The target is a DNA-binding helix-turn-helix protein from Eubacteriales.

Target sequence: MNLPVIEAERIKRGVSRDGLASLLGVSRRTIQNWQNGTTDMPLSKLVCLSKEWGCSVDYLLGIQPDQTGA

Starting nanobody, numbered sequentially along the chain: EVQLVESGGGLVQPGGSLRLSCAASGVTSNVVLVGWFRQAPGKGREFVATHLSYGRSRRTNYADSVKGRFTISRDNAGNSVYLQMNSLRAEDTAVYYCLFLQISPRDPSSLEVYWGQGTQVTVSS

Every structure described here, and every gain, loss or tie, is a computational estimate rather than a measurement.

How does the starting nanobody respond to p.Ser57Met, p.Ser109Asp and p.Val113Met together? Ser57 in CDR2 hydrogen-bonds to the backbone of target Tyr59 and Gln64. In CDR3, Ser109 grazes target Asn2, Gln35 and Asn36, while Val113 contacts target Ile11.

Prediction: The design scores far below the parent sequence and has no reliable binding pose. Methionine cannot reproduce serine's side-chain hydrogen bonds, but any of the edits could be responsible.

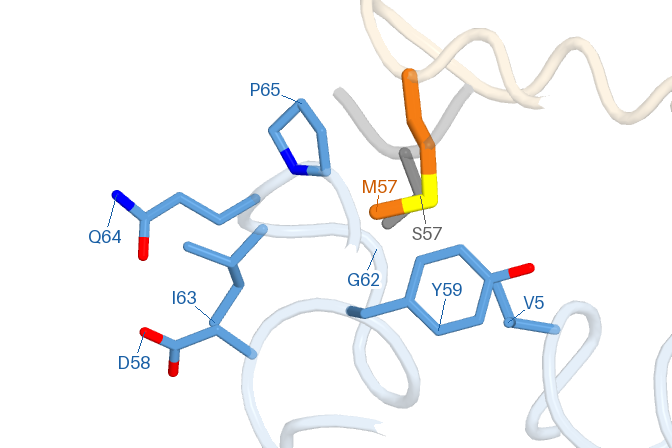
The p.Ser57Met edit, overlaid on the earlier pose near target Tyr59 and Gln64, with the old side chain gray, the new one orange and target residues blue. Here and below, any dashes link polar atoms that lie close in one sampled model; a bond that most other predictions lack is treated as absent in the text.

What follows from p.Leu101Asp? This CDR3 leucine rests against Glu7, Ala8 and Ile11 on a target helix.

Prediction: The edit is predicted to impair binding severely, and no dependable pose emerges. Aspartate probably suffers from bringing a negative charge to a partly nonpolar patch beside target Glu7.

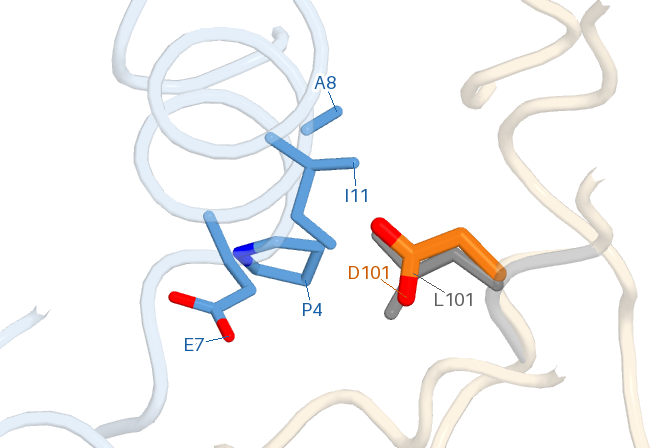
The p.Leu101Asp edit, overlaid on the earlier pose near target Glu7, Ala8 and Ile11.

What if the same leucine, against target Glu7, Ala8 and Ile11, undergoes p.Leu101Phe?

Prediction: This design is far inferior by the score, with its placement unresolved. Hydrophobicity alone seems insufficient: a rigid ring may not fit where the branched leucine does.

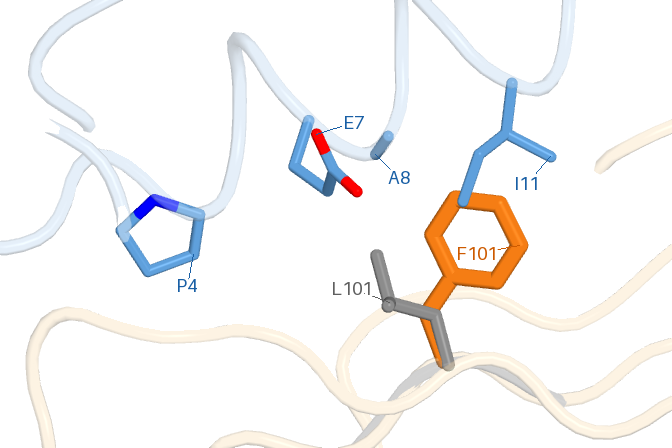
The p.Leu101Phe edit, overlaid on the earlier pose near target Glu7, Ala8 and Ile11.

How does CDR2 take p.Tyr54Leu, p.Arg56Ser and p.Ser57Asn? Tyr54 covers target Pro4, Val5 and Gly62. Arg56 touches target Ile63 and pairs backbone to backbone with Gly62, and Ser57 bonds to the target backbone at Tyr59 and Gln64.

Prediction: The result is a much poorer predicted binder that lacks a trustworthy pose. Changing these neighbors together may unsettle the loop, though their separate effects are unknown.

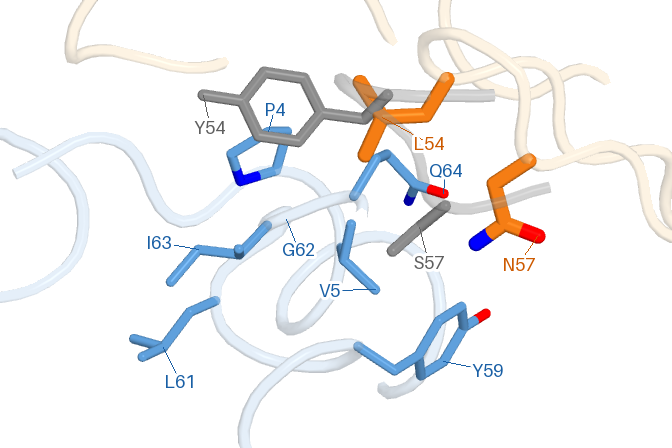
The p.Tyr54Leu and p.Ser57Asn edits near target Pro4, Val5, Tyr59 and Gly62.

What is the effect of p.Val32Trp, at a CDR1 valine that lies against target Pro4?

Prediction: The design scores far below the parent sequence and cannot be placed with confidence. The large indole may crowd the target or the nanobody's own loops.

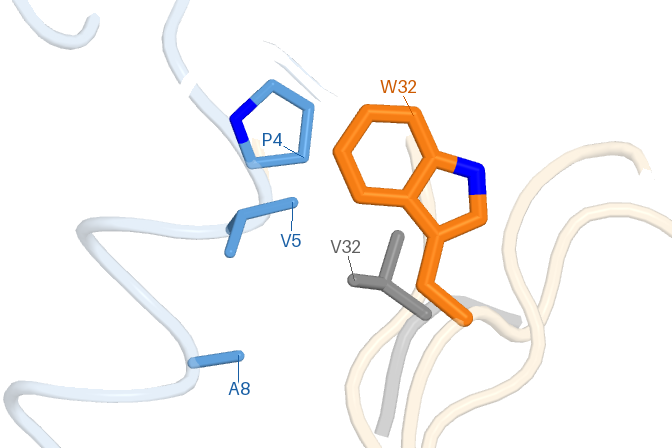
The p.Val32Trp edit, overlaid on the earlier pose near target Pro4 and Ala8.

What does p.Arg56Tyr do? The CDR2 arginine contacts target Ile63 and shares a backbone hydrogen bond with target Gly62.

Prediction: The edit is predicted to improve binding. Tyr56 keeps both interactions and also lies against target Gln64, suggesting that a broad ring covers this loop well. This design becomes the parent sequence.

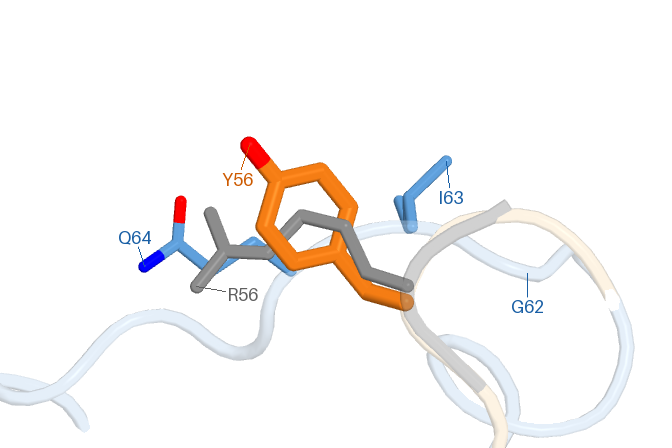
The p.Arg56Tyr edit beside target Gly62, Ile63 and Gln64.

Where does p.Ser110Thr leave the design? Ser110 in CDR3 only brushes target Asn2 and Gln35.

Prediction: The score is essentially unchanged. Thr110 just grazes target Asn2, so its extra methyl group probably has little to act on. The edit is not kept.

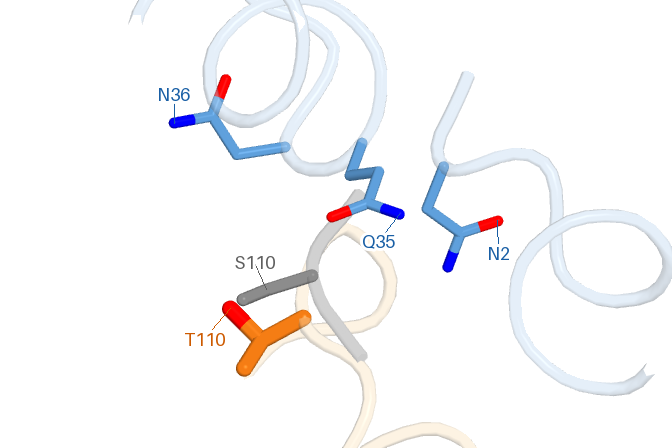
The p.Ser110Thr edit near target Asn2, Gln35 and Asn36.

How does p.Val32Thr fare, swapping a methyl for a hydroxyl in the CDR1 residue next to target Pro4?

Prediction: It is far inferior by the score. Thr32 still touches Pro4, so the contacts do not explain the drop. Taken with the tryptophan result, this suggests that the position needs to be both compact and nonpolar.

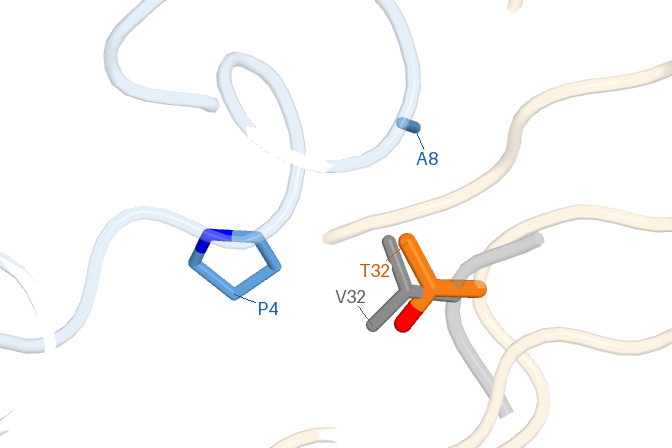
The p.Val32Thr edit near target Pro4 and Ala8.

What comes of combining p.Ser57Asn, p.Leu101Val and p.Leu111Ile? Ser57 bonds to the backbone of target Tyr59. In CDR3, Leu101 meets target Glu7, Ala8 and Ile11, and Leu111 meets target Pro4 and Glu7.

Prediction: The combination is predicted to diminish binding greatly and yields no credible pose. Valine and isoleucine branch closer to the backbone than leucine, which could spoil the fit, but Asn57 may equally be at fault.

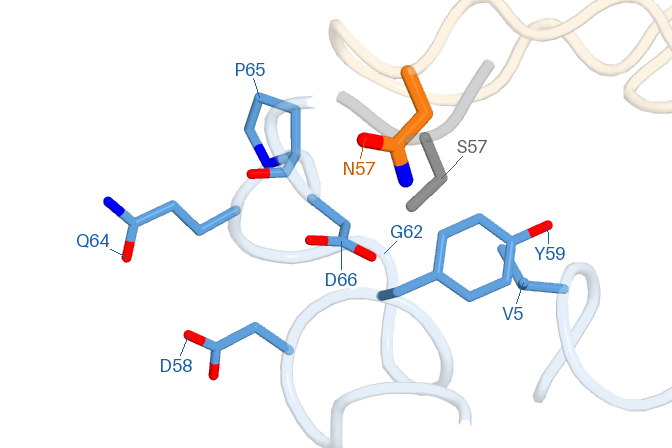
The p.Ser57Asn edit near target Tyr59, Gly62 and Gln64.

What happens with p.Tyr56Thr? The CDR2 tyrosine lies along target Ile63 and Gln64, with its backbone bonded to target Gly62.

Prediction: The design scores below the parent sequence. Thr56 keeps the backbone pairing, adds hydrogen bonds to the target backbone from Gly62 to Gln64, and touches Gln64 and Pro65. Binder Asn61 gains a bond to target Lys12, but binder Leu33 loses target Ile11. The new bonds apparently do not repay the lost nonpolar contact, perhaps because polar groups must shed water to form them.

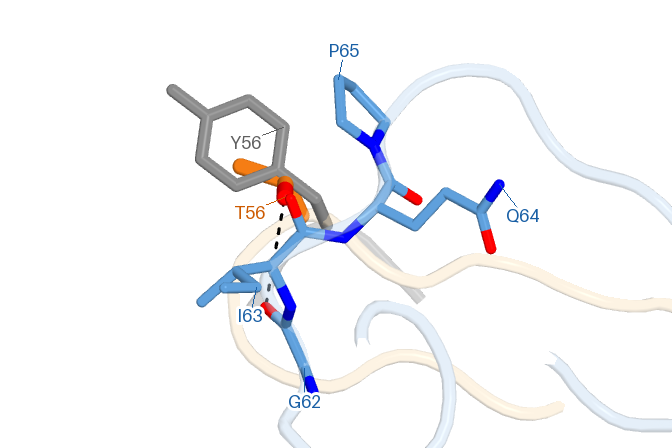
The p.Tyr56Thr edit beside target Gly62, Ile63, Gln64 and Pro65.

How do p.Leu33Tyr, p.Leu101Ala and p.Pro108Ser perform together? Leu33 in CDR1 and Leu101 in CDR3 both contact target Ala8 and Ile11, with Leu101 also reaching Glu7. The backbone of Pro108 in CDR3 bonds to target Asn2.

Prediction: They give a far poorer predicted binder with no settled pose. Alanine could leave a gap, tyrosine could bury a hydroxyl and serine could loosen the loop; this design cannot distinguish among these.

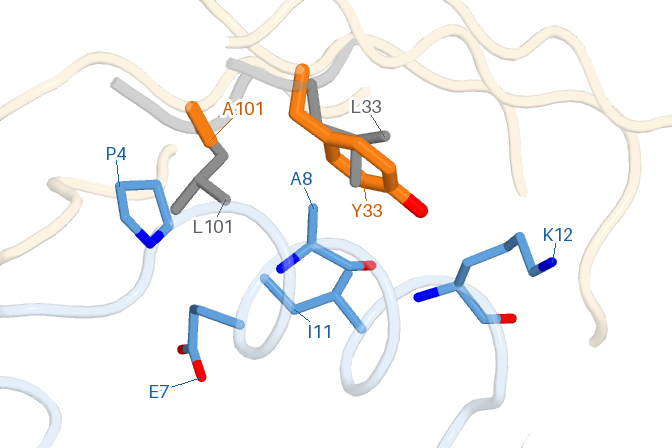
The p.Leu33Tyr and p.Leu101Ala edits, overlaid on the earlier pose near target Glu7, Ala8 and Ile11.

What about p.Tyr56Val, p.Ser57Gln and p.Pro108Gly? Tyr56 engages the target from Gly62 to Gln64, Ser57 bonds to the backbone of target Tyr59, and Pro108 bonds through its own backbone to target Asn2.

Prediction: The design is inferior by the score. Val56 retains target Ile63 and Gln64 but loses the Gly62 bond, Gln57 bonds to the Ile63 backbone instead of Tyr59, and Gly108 merely skims Asn2. Binder Ser109 and Leu111 pick up target Asn2 and Gln35, respectively, while binder Leu52 loses target Ala8 and Tyr59. CDR2 seems to sit less well, though no single edit can be blamed.

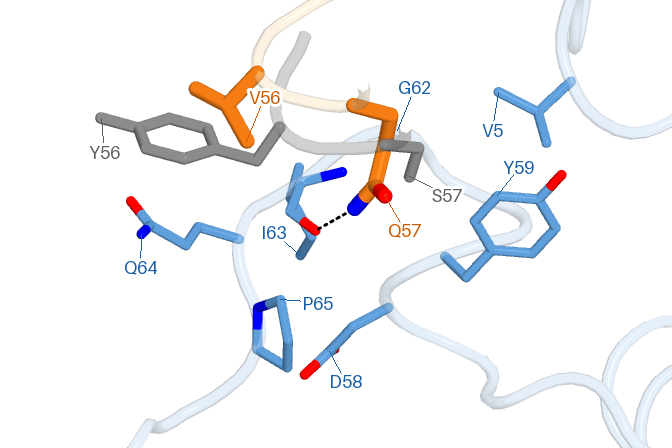
The p.Ser57Gln and p.Tyr56Val edits near target Tyr59, Gly62, Ile63 and Gln64.

What does p.Leu101Tyr bring to the CDR3 site facing target Glu7, Ala8 and Ile11?

Prediction: The edit is predicted to impair binding. Tyr101 hydrogen-bonds to target Glu7 and Arg17 but no longer lies against Ala8 or Ile11. Other contacts shift, with binder Leu33 trading target Ile11 for Glu7 and binder Phe37 losing target Lys12. As with phenylalanine, the ring probably fits poorly, although the hydroxyl here finds partners.

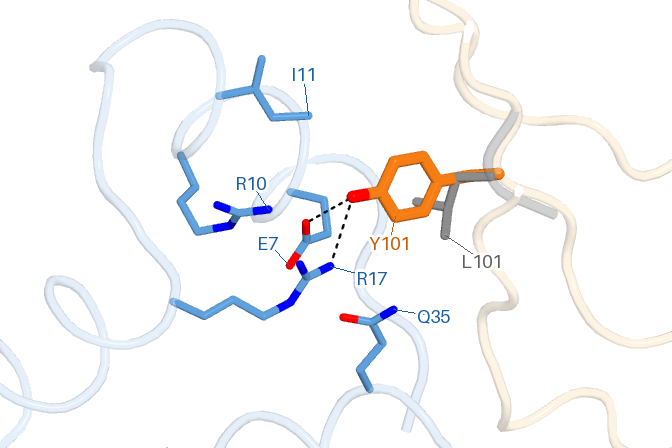
The p.Leu101Tyr edit near target Glu7, Ile11 and Arg17, with the old binder overlaid on the new pose.

How does a design with p.Val32Trp, p.Pro108His and p.Ser110Gln compare? Val32 touches target Pro4, the Pro108 backbone bonds to target Asn2, and Ser110 lightly contacts target Asn2 and Gln35.

Prediction: It scores far below the parent sequence, and its pose is uncertain. Trp32 alone had a similar effect in the starting nanobody, so it may suffice to explain this result.

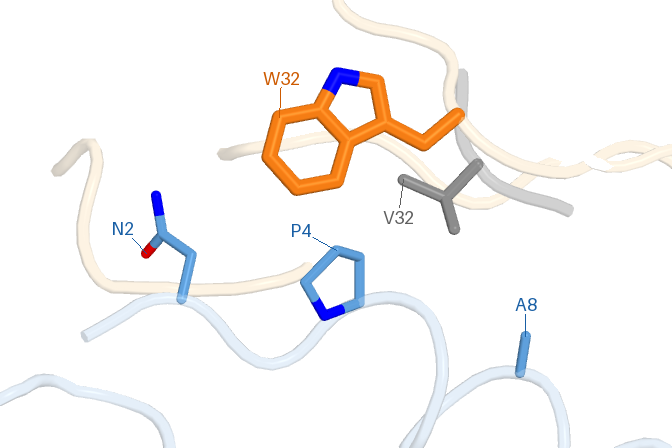
The p.Val32Trp edit near target Asn2, Pro4 and Ala8.

What results from p.Ser57Phe? The CDR2 serine sits against target Tyr59 and hydrogen-bonds to its backbone.

Prediction: This design is a poorer predicted binder. Phe57 spreads over target Asp58, Tyr59, Gly62, Ile63 and Pro65 but cannot make serine's bond. Binder Tyr56 also loses its Gly62 bond, and binder Leu52 leaves target Val5 and Ala8. The ring likely pushes its neighbors out of position.

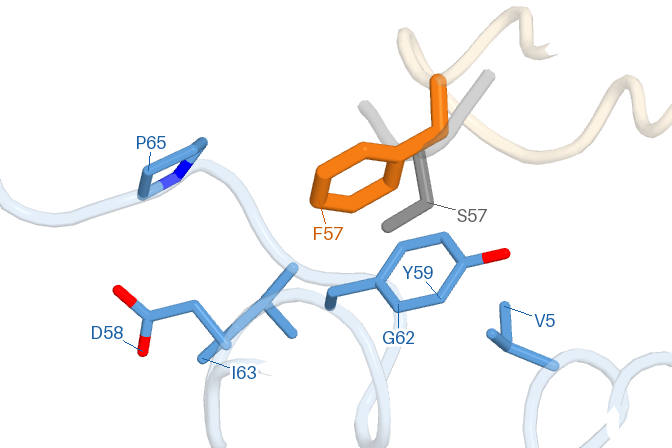
The p.Ser57Phe edit among target Asp58, Tyr59, Gly62, Ile63 and Pro65.

What do p.Leu33Phe, p.Ser110Thr and p.Val113Thr do together? Leu33 in CDR1 contacts target Ala8 and Ile11. In CDR3, Ser110 brushes target Asn2 and Gln35, and Val113 rests on target Ile11.

Prediction: The design is superior by the score and becomes the parent sequence. Phe33 keeps Ala8 and Ile11, while both threonines touch the target only lightly. Framework Trp115 now reaches target Ile11, although binder Val32, Leu52 and Leu101 lose target Pro4, Ala8 and Ile11, respectively. Aromatic packing around Ile11 may explain the gain. Thr110 was neutral alone, which points toward the other edits without separating them.

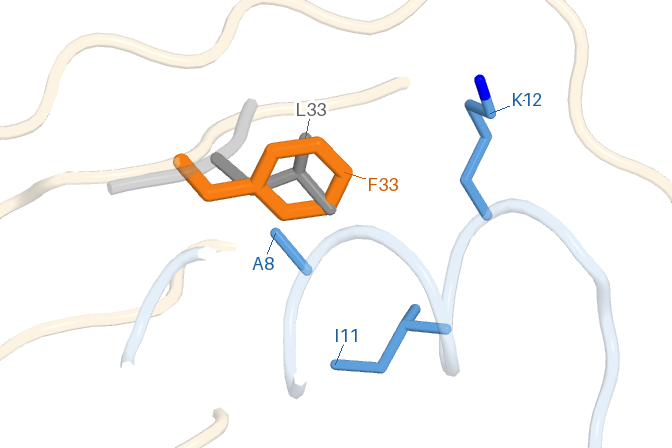
The p.Leu33Phe edit beside target Ala8, Ile11 and Lys12.

What is the consequence of p.Ser109Asn? This CDR3 serine now shares a backbone hydrogen bond with target Gly37.

Prediction: The design scores about level with the parent sequence, which is retained. Asn109 loses that bond and only skims target Asn2, Gln35, Asn36 and Gly37, suggesting that this peripheral bond contributes little.

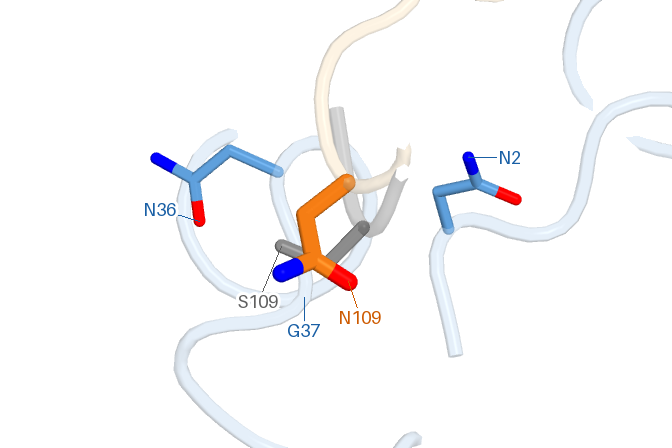
The p.Ser109Asn edit near target Asn2, Asn36 and Gly37.

How does the design respond to p.Leu52Gly? Leu52 in CDR2 contacts target Val5 and Tyr59.

Prediction: The edit is predicted to diminish binding sharply and is not kept. Gly52 makes no stable contact with the target, and binder Asn61 loses target Lys12. Removing the side chain probably leaves a nonpolar cavity and makes the loop more flexible.

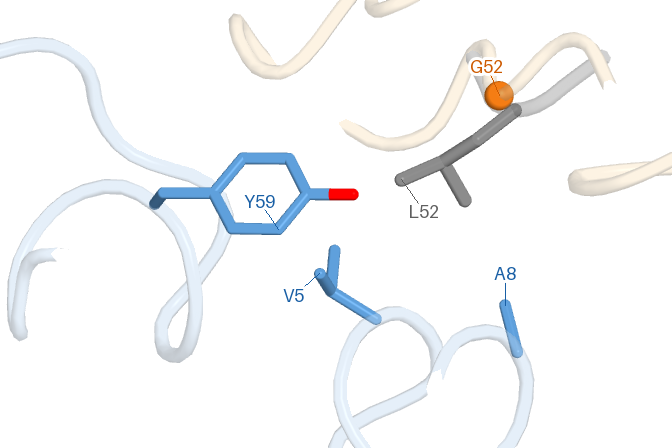
The p.Leu52Gly edit near target Val5, Ala8 and Tyr59.

The best design overall carries p.Leu33Phe, p.Arg56Tyr, p.Ser110Thr and p.Val113Thr. It scores far above the starting nanobody, and its modelled interface is moderately confident.

Final sequence: EVQLVESGGGLVQPGGSLRLSCAASGVTSNVVFVGWFRQAPGKGREFVATHLSYGYSRRTNYADSVKGRFTISRDNAGNSVYLQMNSLRAEDTAVYYCLFLQISPRDPSTLETYWGQGTQVTVSS

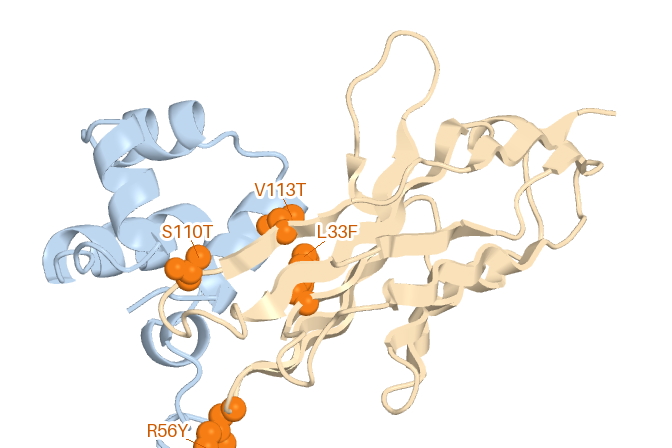
The whole final complex, with the target pale blue, the binder pale orange and side chains that differ from the start as orange spheres.

The predictions favor well-fitted nonpolar cover for the target surface running from Pro4 to Lys12. Binder Phe33, Leu101 and Leu111 lie along it, while Phe37, Leu99 and Trp115 gather at target Ile11 and Phe47 meets Lys12. Leucine is preferred at binder position 101 over either aromatic ring tested or a negative charge. Valine is preferred at 32, even though its direct contact fades in the final model.

Around target Tyr59 to Gln64, the predictions favor leucine at binder position 52, a small hydrogen-bonding serine at 57, and tyrosine at 56 with its backbone paired to target Gly62. Binder Tyr54 also contacts this region but was never changed alone. Positions 109 and 110 tolerate the modest polar swaps tested.

The changes to avoid are bulk or polarity at 32, a ring at 57, loss of the side chain at 52, and new hydrogen bonds gained at the expense of nonpolar packing.